The nanobody in this review covered a surface of a Bacteroidota transposase made of neighbouring helices and the loops beside them, with hydrophobic side chains set among charged ones. All structures and outcomes here came from a structural model and are plausible but untested predictions.

Target sequence: MSKRALKTYISKLPKKALEEQILELYEKFPAVKTYYDFAFNPKEDKLIQDAKAKIANEYFPLKRKRPKARRSVAQKFLKHFIKLGVDPHLVADVMCYNLEIALTFSMDKNVPDSFFRSMLNSFNELIQYTSVQGILPEFKERILKIYTDTQKQRWLFDDEFSKGLDIIDLD

Starting nanobody: DVQLQASGGGSVQAGGSLRLSCVASQNDASMNLVGWYRQVPGSQRERVALIFRDVARYAGSVEGRFTISRDNAKNSIYLQMNNLKPEDSAVYYCRAKGSSSYWGQGTQVTVSS

The two are predicted to dock like this:
Amino acid sequence: MSKRALKTYISKLPKKALEEQILELYEKFPAVKTYYDFAFNPKEDKLIQDAKAKIANEYFPLKRKRPKARRSVAQKFLKHFIKLGVDPHLVADVMCYNLEIALTFSMDKNVPDSFFRSMLNSFNELIQYTSVQGILPEFKERILKIYTDTQKQRWLFDDEFSKGLDIIDLD
Amino acid sequence: DVQLQASGGGSVQAGGSLRLSCVASQNDASMNLVGWYRQVPGSQRERVALIFRDVARYAGSVEGRFTISRDNAKNSIYLQMNNLKPEDSAVYYCRAKGSSSYWGQGTQVTVSS
């Protein structure tokens, strides 16, 4: 008796009893403590905003005349955040941000084929990560918009991008 | 075709404030990058502040003094400029990038000592 039995039990508890139970779990279980501490940690939001700013600077630099467009910058931040156990919603948001800014960058620029291959890998990682973390429904619309934009720009590897959608559309 | 109309420039003493506005003629949902640039005669146009989606970035010379914002409901981009300095004097241009790159006509900002 699993999630369903738990739901039945907790649905009958008064608010104060639910609060006390959640606080007890927070104190007893490190995984629960990590969950709540990261979910409401303002430092985590700052880390995400700083990462997004550095990712954006690769494509639309403020000081440098020419963008470097180094896809490894986002990849390194994402790897670090996953290892730290950053809230999966924030990680997925950065994954989407990386693809969205790359789409905006490539609209009026010639990019090498390796750009499209790297972004395909990032797109597949986004789908896999959100699926594994159980948050795919929350990002489905944003992921579909990203795909549609790659199609409108005629990005290479369209068949491979569309395969990722099979997981989204039927789940 | 999207057209950008910039306004809010003027003359102000050093230490003063101005708020620039930039209104788009229509909403383009693909315009994720917006910003303000400035140009002093005889120089190249420089980047002042950029927003991509939810993250604003600023040139070091204006960070802490300028704030860029957008209001999608009004198709508007703003630049609040506080603690203005004579070196901030320039023509300020708004930009929005979607399928194409669109530029406002510019608005003059003059900061006197």

Residues are numbered sequentially along each chain, not by an antibody scheme. Each round altered the template, meaning the best design up to that point, and was judged against it. Changes always refer to the binder.

Round 1 made F52H and R57S, both in CDR2. F52 had rested on target Y97, E100, I101 and T104. R57 had lain along target A53, A56 and L62, hydrogen bonding to N57 and the backbone of F60. Under these changes, predicted affinity fell steeply. No reliable pose emerged, perhaps because a polar ring and a short serine weakened both sets of contacts at once.

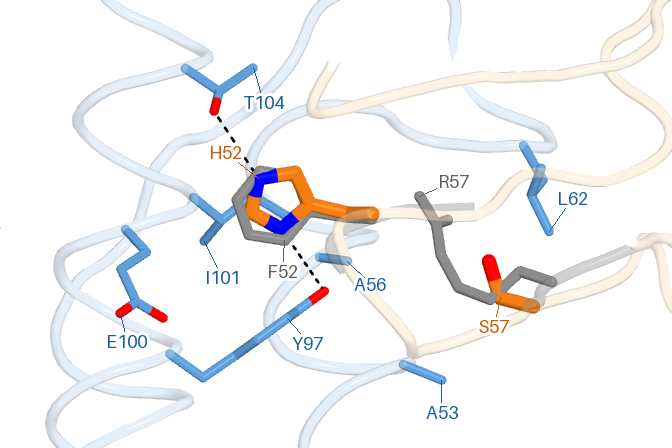
F52H and R57S are shown with old side chains in gray, new ones in orange and target A53, A56, L62, Y97, E100, I101 and T104 in blue. In every panel, a dashed line is a polar contact in that particular model; only those that persist from model to model count as bonds in the text.

Round 2 paired L50F with F52W in CDR2. L50 had leaned on target F60 and L62, and F52 on the patch around target I101. In this variant, modelled recognition of the target was far poorer than in the template. The binder could not be placed with confidence. Both side chains grew, so crowding was a possible cause.

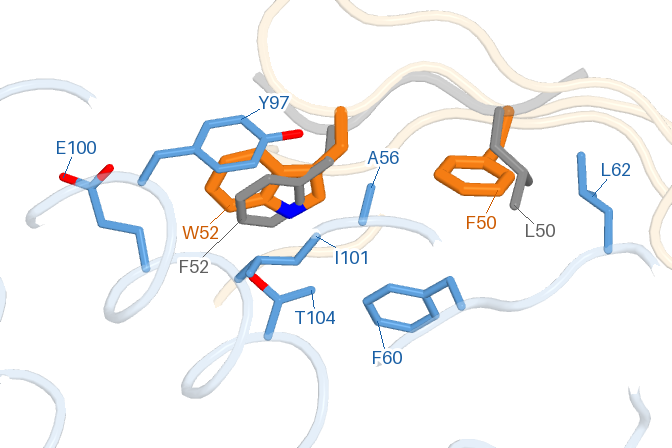
F52W and L50F appear with target A56, F60, L62, Y97, E100, I101 and T104.

Round 3 tried F52V and Y58L, replacing the same phenylalanine and a CDR2 tyrosine that only grazed target L62. The binder ended up with much worse predicted binding. L58 still grazed L62. V52 met target F60 and I101 and made a backbone hydrogen bond to Y97, but no longer covered E100 or T104. Binder R53 gained a hydrogen bond to target T104, while the salt bridges from R53 to target E100 and from binder D54 to target K52 disappeared. A smaller residue at 52 probably let the loop settle differently.

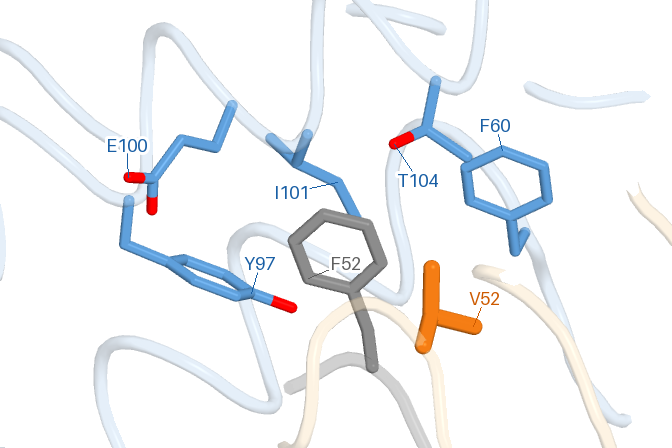
F52V is drawn with target F60, Y97, E100, I101 and T104.

Round 4 combined F52Y, on the patch around target I101, with S99A in CDR3, where the serine had brushed target M107. With these changes, the binder was predicted to bind less avidly. Y52 kept the ring's packing and added hydrogen bonds to target T104 and the backbone of E100 and I101. A99 lightly touched target M107 and D108, and binder K97 lost its packing against T104. The new bonds may not have repaid the cost of burying a hydroxyl.

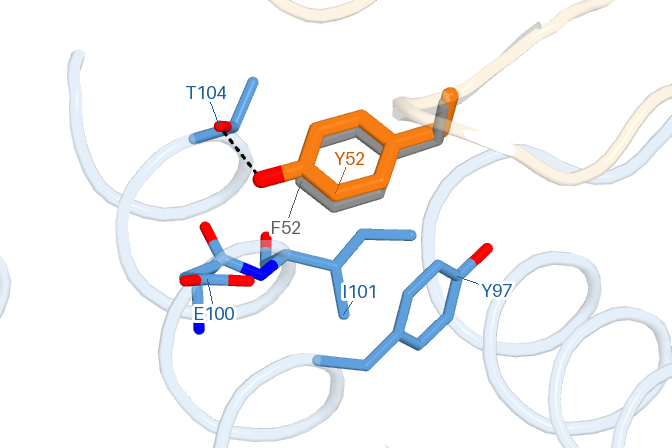
F52Y is drawn with target Y97, E100, I101 and T104.

Round 5 introduced R57H and Y58F. R57 had both packed and hydrogen bonded around target N57, whereas Y58 had hardly reached target L62. One would expect this variant to bind far more weakly than the template. It gave no trustworthy pose. Histidine lacks arginine's reach, which made position 57 the likelier cause.

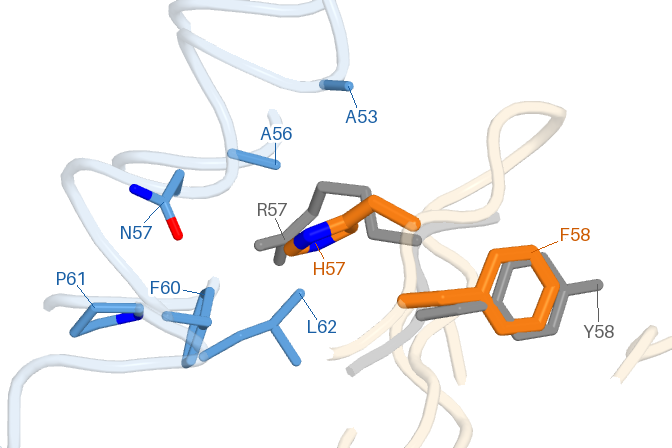
R57H and Y58F appear with target A53, A56, N57, F60, P61 and L62.

Round 6 made S99D and S100G in CDR3. S99 had skimmed target M107, and S100 had no lasting contact. In this model, the pair appeared to leave the binder better at binding, and it became the template. D99 formed a salt bridge with target K152, despite lying near acidic D149, and G100 brushed M107. Binder K97 left target F60, packed against M107, hydrogen bonded to the backbone of T104 and came near the like charge of K109. The salt bridge, glycine's flexibility or both may have helped.

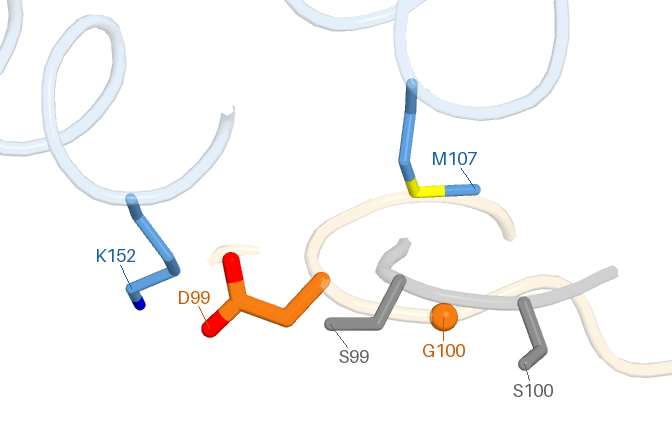
S99D and S100G are shown with target M107 and K152.

Round 7 tested R53W and D54M in CDR2. R53 had packed against target Y97 and E100 and formed a salt bridge with E100, while D54 had formed one with target K52. Under these changes, computed affinity dropped sharply. No dependable pose was found. Each old residue had also sat near a like charge, target R142 and D93 respectively, but losing the salt bridges presumably outweighed any relief.

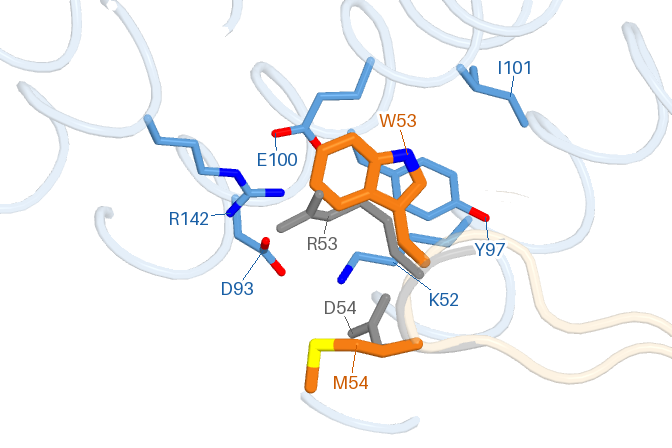
R53W and D54M, with the variant laid onto the earlier design's pose, appear with target K52, D93, Y97, E100, I101 and R142.

Round 8 brought R57F and G98S. R57 had hydrogen bonded to target N57 and the F60 backbone, and G98 in CDR3 had just reached target M107. Predicted recognition was much poorer in this variant than in the template. S98 stayed marginal. F57 packed against target A53, A56, F60 and L62 but made no hydrogen bonds, and framework R47 lost its bond to the backbone of target R64. Together with the serine and histidine variants, this suggested that position 57 needed both length and hydrogen bond donors.

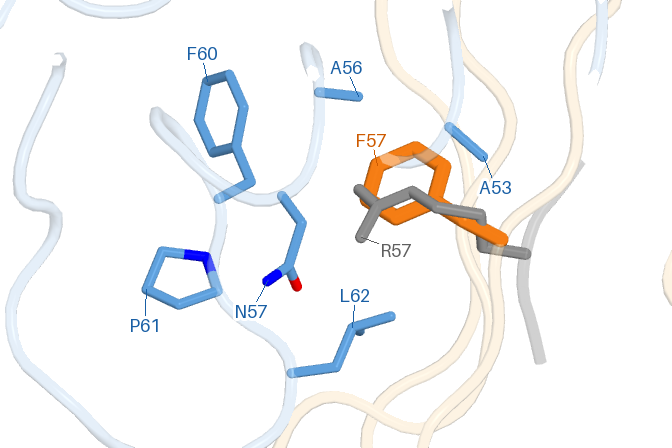
R57F is drawn with target A53, A56, N57, F60, P61 and L62.

Round 9 joined S30Y in CDR1 to F52L. S30 had grazed target K145, and F52 had covered the patch around target I101. As for this pair, the modelled binder ended up binding far worse. Y30 found no stable partner. L52 sat against target A56, F60 and I101, with a backbone hydrogen bond to Y97, while binder N32 engaged target T104. Like valine, leucine left E100 and T104, suggesting that hydrophobicity could not substitute for a flat ring.

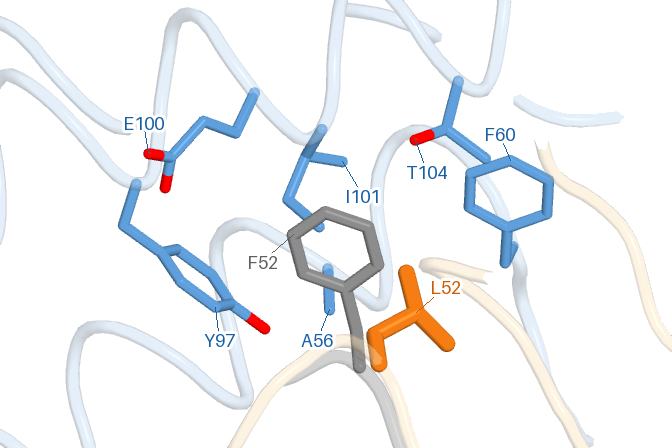
F52L is shown with target A56, F60, Y97, E100, I101 and T104.

Round 10 made L50F and G100L. L50 had rested against target F60 and L62, and G100 had lightly touched target M107. With these changes, the model suggested far less avid binding. The pose was unresolved, as in the earlier variant carrying L50F. That hinted at too little room for a ring at 50, although the change was never tested alone.

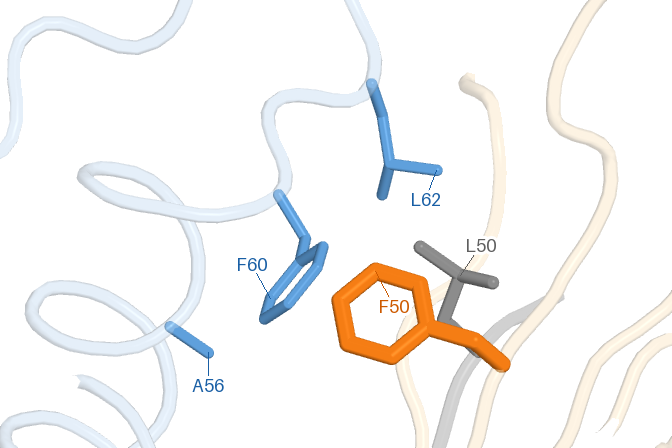
L50F is shown with target A56, F60 and L62.

Round 11 introduced N32D in CDR1 and S101D in CDR3, whose old side chains had skimmed target T104 and M107 respectively. One would expect this variant to bind more tightly than the template, which it replaced. D32 still only grazed T104, and D101 lay near the like charge of target D108. Binder F52 gained a backbone hydrogen bond to target Y97. Binder K97 returned to target F60, gave up its bond to the T104 backbone and moved away from K109. These shifts did not clearly explain the gain.

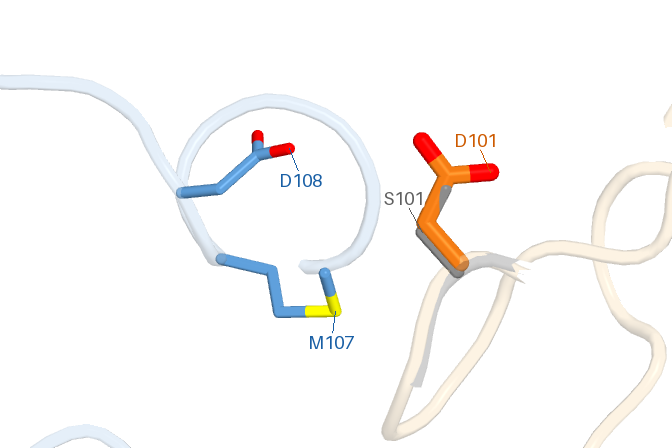
S101D is drawn with target M107 and D108.

Round 12 tried F52Y with D99Y. F52 had held its usual patch, while D99 lay near target D149 and no longer showed the salt bridge to K152. In this model, the changes appeared to leave the binder worse at binding. Y52 again hydrogen bonded to target T104 and the E100 and I101 backbone, and Y99 merely brushed M107. A similar loss with a different partner change strengthened the suspicion that the hydroxyl at 52 was unfavorable.

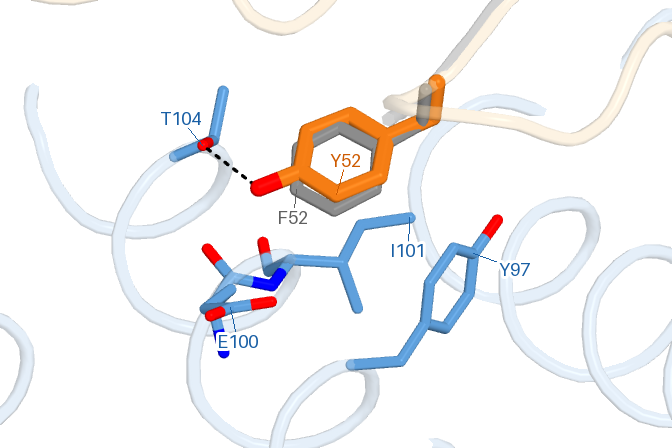
F52Y appears with target Y97, E100, I101 and T104.

Round 13 combined L50P and G100Y. In this template, L50 had packed against target L62, and G100 had grazed target M107. Under these changes, predicted affinity declined steeply. Both new residues kept those contacts, but binder R47 lost its hydrogen bond to the backbone of target R64. Proline may have distorted the strand, or the loop may have needed glycine at 100.

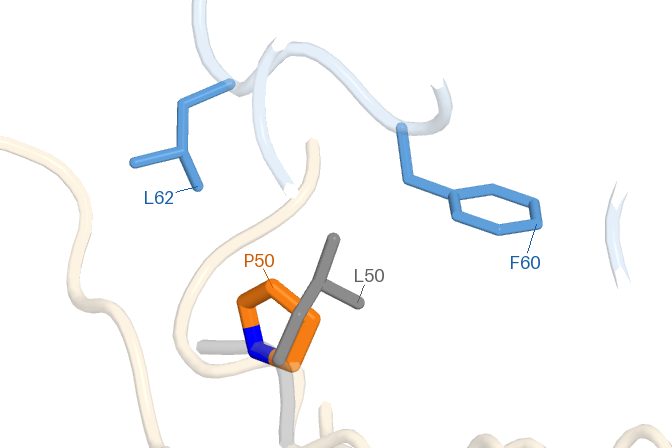
L50P is drawn with target F60 and L62.

Round 14 made D28L and M31S in CDR1, where neither old residue had kept any contact with the target. In this variant, computed recognition improved over the template, and both changes were carried forward. The new residues also stayed clear of the target. Binder R53 lost its packing on target Y97, and binder K97 again approached target K109. The contacts did not account for the improvement, though an indirect effect on loop shape was possible.

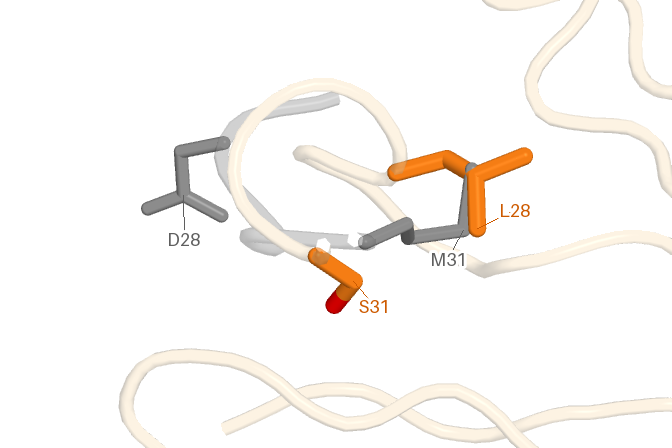
D28L and M31S are shown with the old binder laid onto the new pose and no target residue close enough to draw.

Round 15 paired L50V with R53Y. L50 had packed against target F60 and L62, and R53 had formed its salt bridge with target E100. The binder ended up with far worse predicted binding. No convincing pose remained. As with tryptophan, an aromatic at 53 could not supply the positive charge, and valine may have underfilled the space at 50.

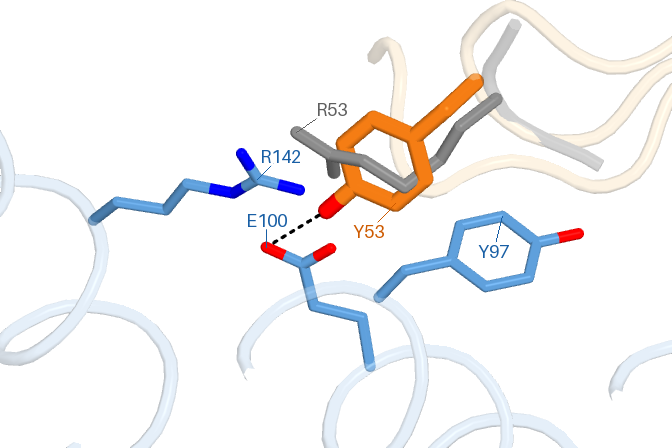
R53Y appears with target Y97, E100 and R142.

The best design was the round 14 template, carrying D28L, M31S, N32D, S99D, S100G and S101D. It had a confidently modelled interface and was predicted to bind far better than the starting nanobody.

Final sequence: DVQLQASGGGSVQAGGSLRLSCVASQNLASSDLVGWYRQVPGSQRERVALIFRDVARYAGSVEGRFTISRDNAKNSIYLQMNNLKPEDSAVYYCRAKGDGDYWGQGTQVTVSS

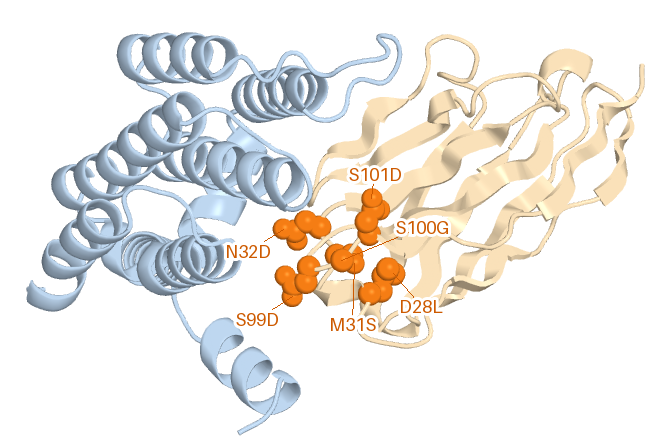
The whole final complex is shown with the target in pale blue, the binder in pale orange and side chains that differ from the start as orange spheres.

For this target, the predictions favored preserving CDR2. They favored phenylalanine at binder position 52, over target Y97, E100, I101 and T104, and leucine at 50, against target F60 and L62. Arginine at 57 supplied packing and hydrogen bonds around target N57, while a positive charge at 53 and a negative one at 54 matched target E100 and K52. Binder L33 on target F60, V55 on Y97, R47 on the loop backbone and K97 paired with D108 completed the interface, but were never varied.

The predictions argued against other ring types or aliphatic residues at 52, resizing 50, shortening 57 or removing the charges at 53 and 54. Bulky residues at 100 also fared poorly, though only alongside changes at 50. Every gain came from the CDR1 and CDR3 periphery, mostly through small or acidic residues. Because all changes came in pairs, those combinations are better supported than any single substitution.